# Substitutions in a minibinder against a Rhodococcus YbjQ family protein

The target is a YbjQ family protein from Rhodococcus.

Target sequence: MIIATTNDIPGARITQVFGQVFGLTVRSRNIGSSFGSMVKSVRGGELKGVTQLLHDARQEALQRLQAEAEAVGANAVIAFRFETNEYADSGVEVCAYGTAVTI

Starting minibinder: GLEEKLEKMLDAFFRKVLNSGNLSDSEKRMFRRMYRALKRVAKEIVEIADDDDDDEEAEEKVIKAFKRMILRMFSRFGGNPKAFLKFLRSS

In silico complex, binder last:
Amino acid sequence: MIIATTNDIPGARITQVFGQVFGLTVRSRNIGSSFGSMVKSVRGGELKGVTQLLHDARQEALQRLQAEAEAVGANAVIAFRFETNEYADSGVEVCAYGTAVTI
Amino acid sequence: GLEEKLEKMLDAFFRKVLNSGNLSDSEKRMFRRMYRALKRVAKEIVEIADDDDDDEEAEEKVIKAFKRMILRMFSRFGGNPKAFLKFLRSS
Repeated sequence: MIIATTNDIPGARITQVFGQVFGLTVRSRNIGSSFGSMVKSVRGGELKGVTQLLHDARQEALQRLQAEAEAVGANAVIAFRFETNEYADSGVEVCAYGTAVTI
Repeated sequence: GLEEKLEKMLDAFFRKVLNSGNLSDSEKRMFRRMYRALKRVAKEIVEIADDDDDDEEAEEKVIKAFKRMILRMFSRFGGNPKAFLKFLRSS
């Protein structure tokens, strides 16, 4: 599955457009108060924990996006974006989205 | 419990959207994908919930955040069903 942030894929022709696809996930932090204070409070172990949480959330959202794209018959996603939001005081919401196409 | 509250909120929203009677087949497919994704996340939120979920304030924050998530998903992927946007904003 090719994933691009651009509206096209150089060297390829879009043959079909299936529409928008997305992957949505929520992950929780059990280590902290607000999301902002963890970013400002740099400690090796705590910072690595938050970084790993965000990485895992993004990877899960991306895997869910790819599964949705494959389910509609696409082999590529263009105009790819992540959106990240705070979920309650201690969680992270991640949405990966884009336009599913064939090339 | 929390799972029931989240699922009831989602089911009420989904029932309203699909019963509008003015959706194309592609719009119905998009809303079903949104419903499936949000229902999966609701179950995961419940699994993430700490044993301290007896805290009504924390539960209220989780429920409010889930409602905001539904609204963001609908705003981004739901097209222009004006009636449902009014319903969601009023609650």

All structures and binding effects described here are computed, not measured.

## R40I and F77M

On the binder's second helix, R40 lies against the target's R64, a like charge. On the third helix, F77 packs against target residues Q20, F22, C95 and Y97.

This mutant is predicted to bind worse than the starting design, which remains the working design. I40 only grazes R64, and M77 keeps just F22. Losing the ring's broad contact with the target's strands probably outweighs any relief of charge repulsion.

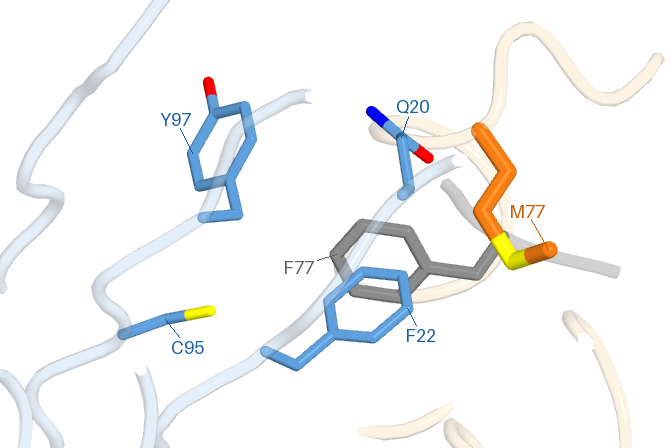
F77M beside target Q20, F22, C95 and Y97, with the old side chain gray, the new one orange and target residues blue. Each close-up shows one of several predicted models, with close polar atoms joined by dashes; the text goes by what most predictions agree on, which may be fewer bonds.

## M69F and R72Y

Both substitutions fall in the third helix. Binder M69 touches the target's L24, V26, Y87 and E93, while binder R72 rests on N85 and forms a salt bridge with E93.

The mutant ranks far worse, and no reliable binding pose emerges. A rigid phenylalanine may not fit where flexible methionine does, and tyrosine cannot replace the salt bridge, but either explanation is an inference.

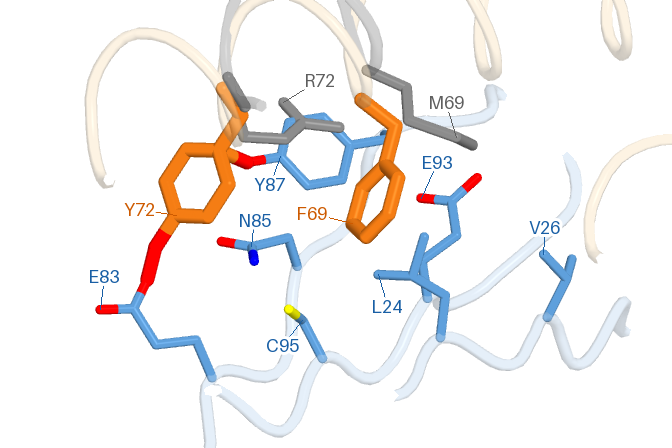
M69F and R72Y with target L24, V26, E83, N85, Y87, E93 and C95.

## M30L and F66Y

Binder M30, in the second helix, sits against the target's Q20 and F22. Binder F66, in the third, makes a backbone hydrogen bond with the target's Y87.

Predicted binding is about the same, so the working design stays. L30 retains F22 but lets go of Q20, and Y66 preserves the hydrogen bond. Both substitutions keep roughly the original size and character, which may be why they are tolerated.

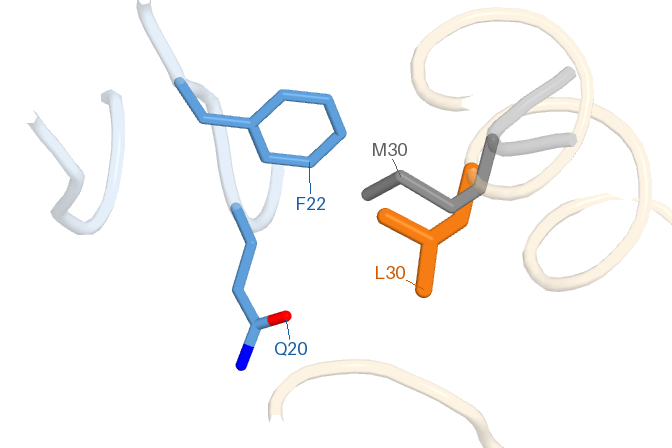
M30L next to target Q20 and F22.

## L23Y and I45V

Binder L23 is a loop residue with no consistent target contact. Binder I45, in the second helix, packs against the target's V26 and Y87.

This pair is expected to enhance affinity, and the mutant becomes the working design. Y23 makes no steady contact either, while V45 keeps both partners. Nearby, binder I48 now reaches Y87 and binder E44 hydrogen-bonds to the backbone of V26, although some hydrophobic packing is lost elsewhere. The smaller valine may let the helix settle differently, but an indirect effect of Y23 is also possible.

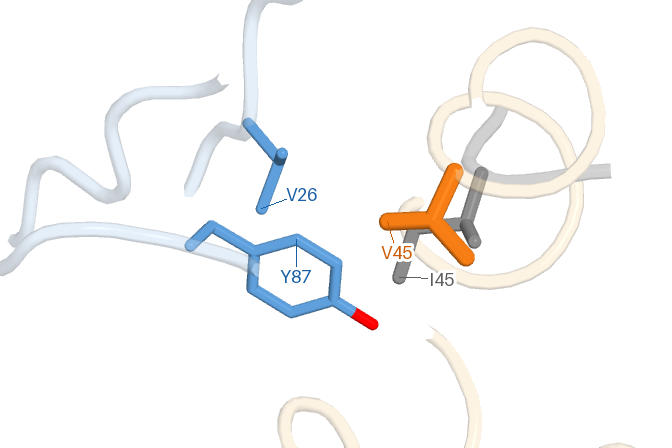
I45V with target V26 and Y87.

## M30F and R76E

Binder M30 contacts the target's Q20 and F22. Binder R76, in the third helix, forms a salt bridge with the target's E83 and both packs against and hydrogen-bonds to Y97.

Predicted binding is weaker. F30 keeps the methionine's partners, but E76 loses E83 and Y97 and merely brushes Q20. Binder R33 also loses its hold on the target's Q20 and F22. The charge reversal is the likelier culprit, since it puts an acid where the target already presents one.

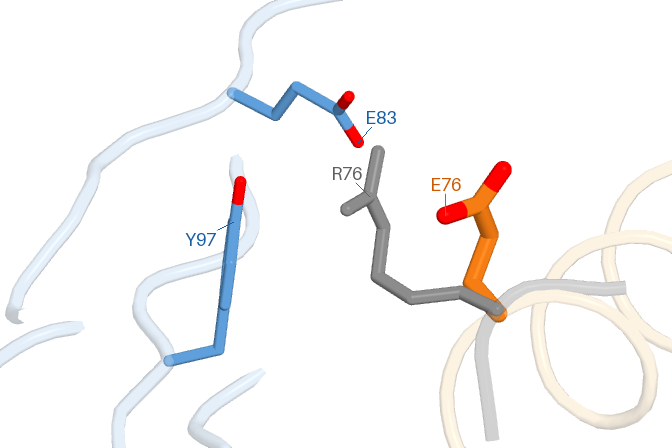
R76E near target E83 and Y97.

## A65P and R76K

In the third helix, binder A65 lies against the target's Y87 and A88, and binder R76 engages E83 and Y97.

The mutant ranks better and takes over as the working design, which now carries L23Y, I45V, A65P and R76K. P65 keeps the alanine's partners. K76 preserves the E83 salt bridge and packs against both E83 and Y97, consistent with this site favoring a positive charge on a long side chain. However, the hydrogen bond to Y97 disappears, as does a salt bridge from binder K61 to target D89, so the contacts do not clearly explain the gain.

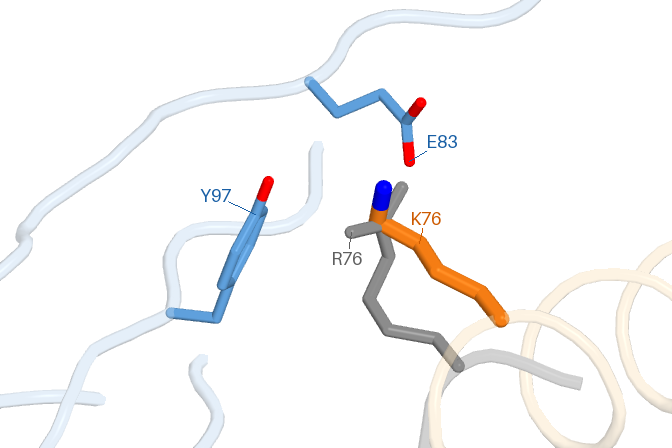
R76K alongside target E83 and Y97.

## V45P and R68V

Binder V45 rests on the target's V26 and Y87, whereas binder R68, in the third helix, has no lasting contact with the target.

Predicted binding is much weaker, with no trustworthy pose. Proline lacks the backbone NH needed for helical hydrogen bonding and may distort the second helix, even though position 65 accommodates one. Valine is also a poorer helix former than arginine, so both substitutions could contribute.

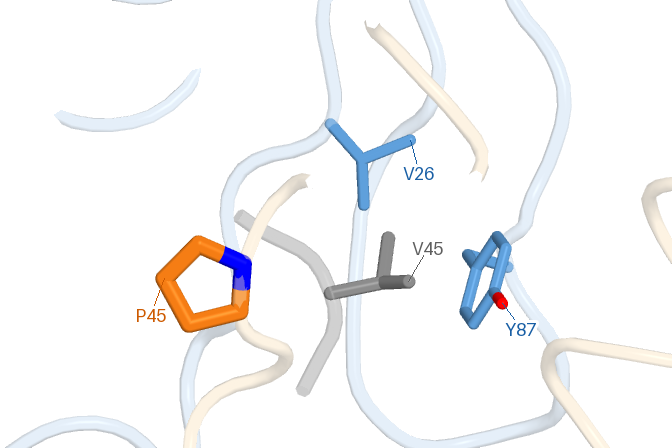
V45P with target V26 and Y87, the mutant overlaid on the working design's pose.

## E47M and F77L

Binder E47, in the second helix, only skims the target's loop residue I31. Binder F77 packs against the target's Q20, F22 and Y97.

Together, these substitutions are expected to reduce affinity. M47 remains peripheral, grazing the target's N30 and I31. L77 holds Q20 and F22 but loses Y97, and binder M30 slips off F22. Leucine may be too small to cover this partly aromatic patch well.

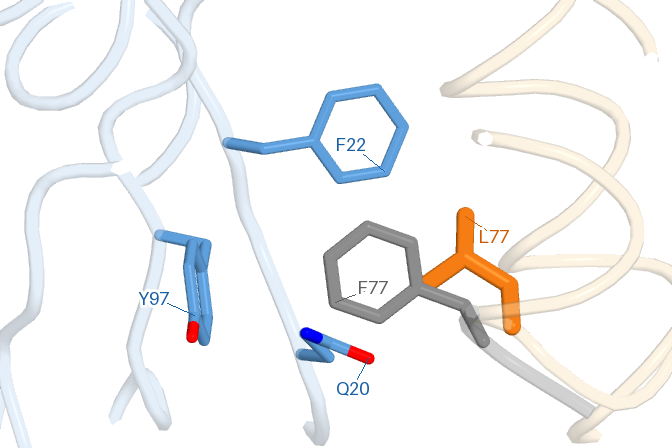
F77L with target Q20, F22 and Y97.

## K76F and F77M

Binder K76 pairs with the target's E83 and leans on Y97. Its neighbor F77 covers the target's Q20, F22 and Y97.

This mutant is predicted to bind far worse. F76 still touches Y97 but cannot form a salt bridge, and M77 again keeps only F22. A ring at position 76 apparently does not compensate for losing both the charge there and the ring at 77.

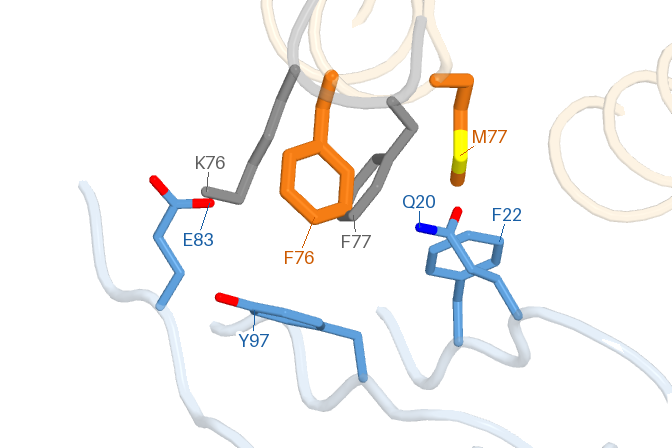
K76F and F77M with target Q20, F22, E83 and Y97.

## R72N and M73V

Binder R72 contacts the target's N85 and forms a salt bridge with E93. Next along the third helix, M73 reaches the target's F22, L24 and C95.

The result ranks worse than the working design. N72 has no stable target contact, and V73 barely reaches F22 and L24. Both replacements are shorter, which suggests that these positions need length to reach the target's sheet.

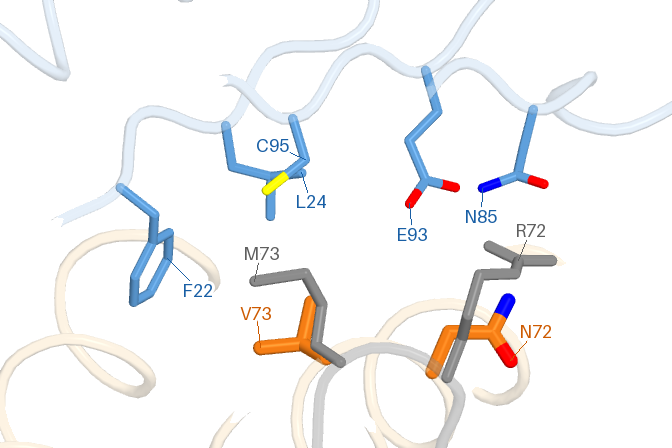
R72N and M73V with target F22, L24, N85, E93 and C95.

## R33Y and F77L

Binder R33, in the second helix, hydrogen-bonds to the backbone of the target's Q20 and packs against F22 and E68. Binder F77 touches the target's Q20, F22 and Y97.

The mutant is predicted to bind worse. Y33 keeps the packing but moves its hydrogen bond to the backbone of F22, and L77 retains all of the phenylalanine's partners. The contacts say little about the decline, though losing a positive charge near the target's E68, or a looser fit of leucine, could matter.

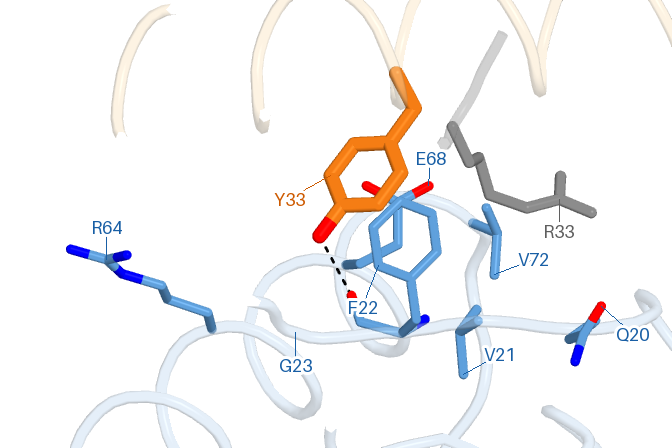
R33Y among target Q20, V21, F22, G23, R64, E68 and V72.

## R40W and I48K

Binder R40 lies against the target's R64. Farther along the second helix, I48 packs against the target's S28 and Y87.

A large reduction in affinity is expected. W40 hardly touches R64 despite its bulk. K48 gives up the isoleucine's packing and sits near the target's R27. The mutant thus removes one pairing of like charges only to create another, probably at the further cost of a useful hydrophobic contact.

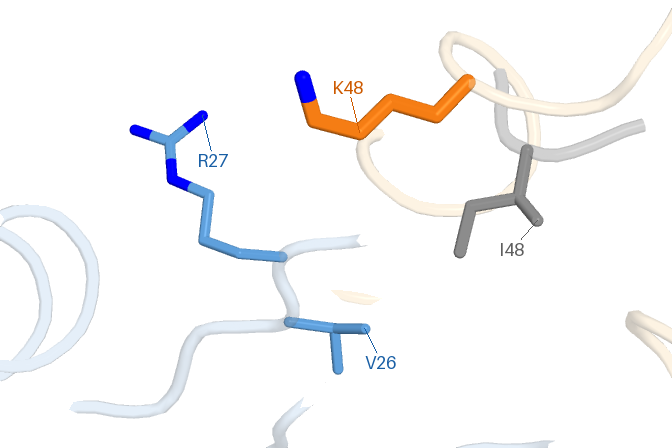
I48K with target V26 and R27, the old binder overlaid on the new pose.

## E44G and R72A

Binder E44, in the second helix, forms salt bridges with the target's R27 and R64. Binder R72 pairs with the target's E93 and touches N85.

This mutant ranks far worse, and its placement on the target is too uncertain to read contacts from. The substitutions strip charged anchors from both binding helices, and glycine may also loosen the second helix.

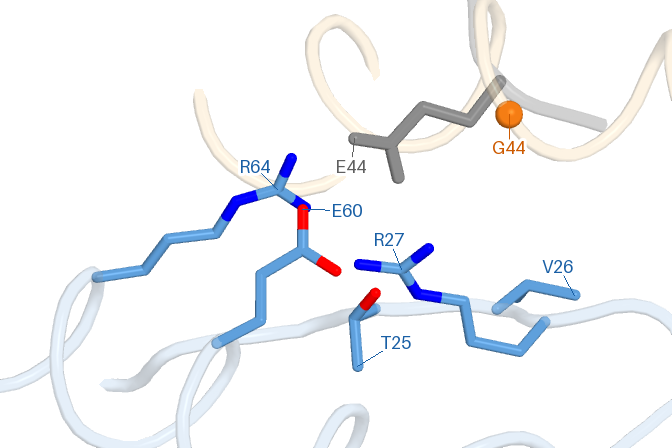
E44G with target T25, V26, R27, E60 and R64.

## M30G and L38T

In the second helix, binder M30 packs against the target's Q20 and F22, while binder L38 just grazes the target's L24.

Predicted binding is much weaker. G30 makes almost no contact with F22, and T38 stays marginal at L24. Removing the side chain at position 30 likely leaves F22 less covered, and both new residues favor a helix less than the originals do.

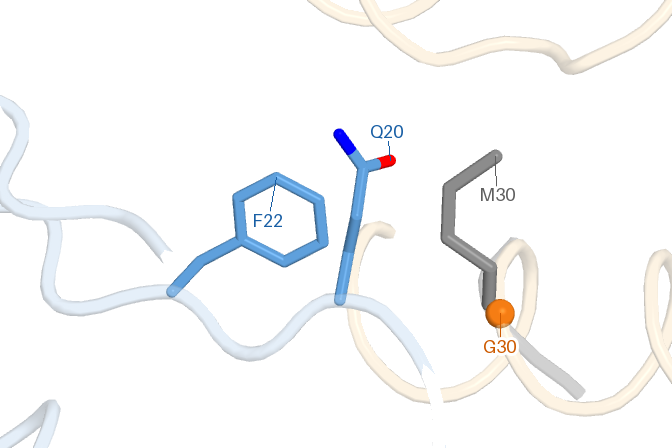
M30G beside target Q20 and F22.

## R33K and I48L

Binder R33 hydrogen-bonds to the backbone of the target's Q20 and rests on F22 and E68. Binder I48 contacts the target's S28 and Y87.

The mutant ranks about level with the working design and does not replace it. K33 keeps the hydrogen bond and F22, losing only the packing against E68, and L48 keeps both partners. Preserving charge at 33 and hydrophobic bulk at 48 seems to be enough.

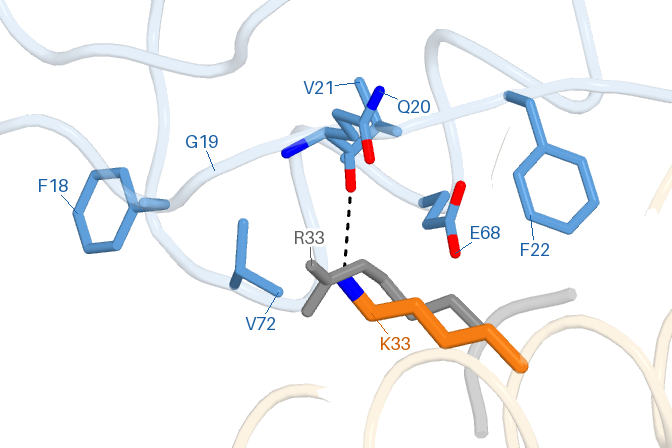
R33K among target F18, G19, Q20, V21, F22, E68 and V72.

## E44D and P65L

Binder E44 bridges the target's R27 and R64, and binder P65 sits against the target's Y87 and A88.

These substitutions are expected to reduce affinity. The shorter D44 pairs only with R64, and L65 touches Y87 and E93 but no longer A88. Binder V45, I48 and V62 all lose their contacts with Y87. The larger leucine may disturb the fit around that tyrosine, adding to the cost of the lost salt bridge.

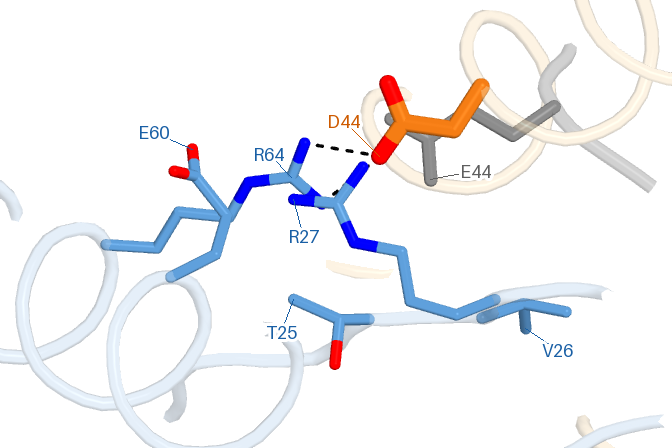
E44D with target T25, V26, R27, E60 and R64.

## M30V and M34V

These binder methionines lie one turn apart on the second helix. Both pack against the target's F22, and M30 also reaches Q20.

The mutant is predicted to bind much worse. Both valines still touch F22, and although Q20 is lost, the tolerated M30L mutant loses it too. The contacts alone therefore fall short of explaining the drop. Short, beta-branched side chains may cover the ring less fully and destabilize the helix.

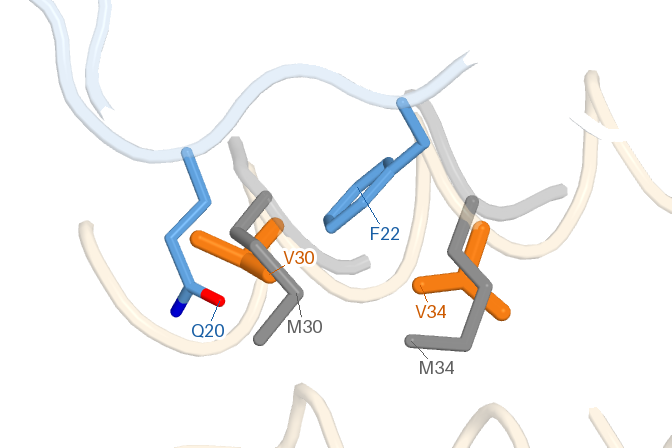
M30V and M34V with target Q20 and F22.

## E60N and F77L

Binder E60, in the third helix, barely meets the target's A88. Binder F77 packs against the target's Q20, F22 and Y97.

Predicted binding is far weaker. N60 remains just as peripheral, while L77 keeps only F22 and binder K76 loses its packing against Y97. Poorer coverage of this patch is a plausible cause, but the other F77L mutants decline less, so E60N may contribute too.

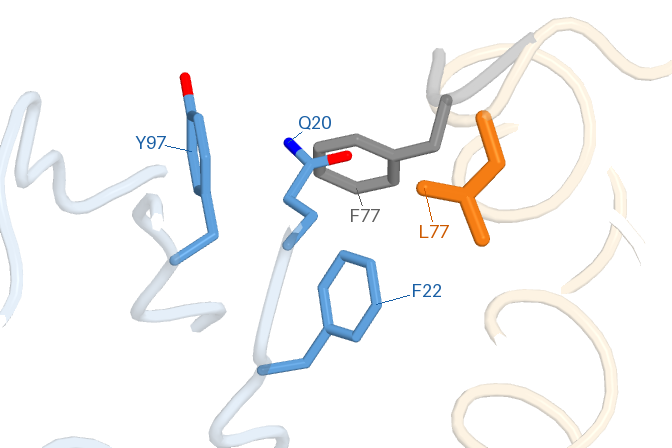
F77L beside target Q20, F22 and Y97.

## The final design and what the target favors

The best design overall carries L23Y, I45V, A65P and R76K. It ranks better than the starting design, and its predicted interface is confident.

Final sequence: GLEEKLEKMLDAFFRKVLNSGNYSDSEKRMFRRMYRALKRVAKEVVEIADDDDDDEEAEEKVIKPFKRMILRMFSKFGGNPKAFLKFLRSS

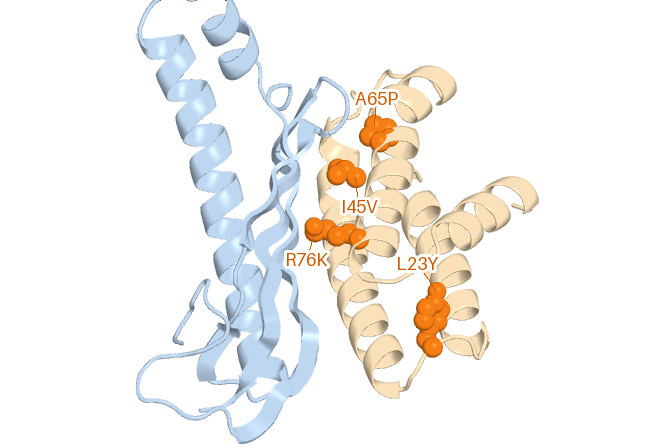
The whole final complex, with the target pale blue, the binder pale orange and the side chains that differ from the start as orange spheres.

Because the substitutions come in pairs, preferences at single positions are inferences. The predictions favor two helices laying hydrophobic side chains across the target's sheet. Around the target's F22, that means methionine or leucine at binder position 30, methionine at 34 and 73, and phenylalanine at 77. Every mutant that replaces F77 ranks worse.

Around the target's L24, V26 and Y87, the favored binder residues are valine at 41 and 45, isoleucine or leucine at 48, a compact residue at 65 and methionine at 69. Binder positions 62 and 66 add backbone hydrogen bonds with Y87.

The predictions also favor long, complementary charges bordering this core: binder E44 for the target's R27 and R64, R72 for E93, and lysine or arginine at 76 for E83. At binder position 33, arginine or lysine can reach the backbone of the target's Q20. They argue against shortening or neutralizing these residues, placing an acid at 76 or a positive charge at 48, and putting glycine or proline into the contacting stretch of the second helix.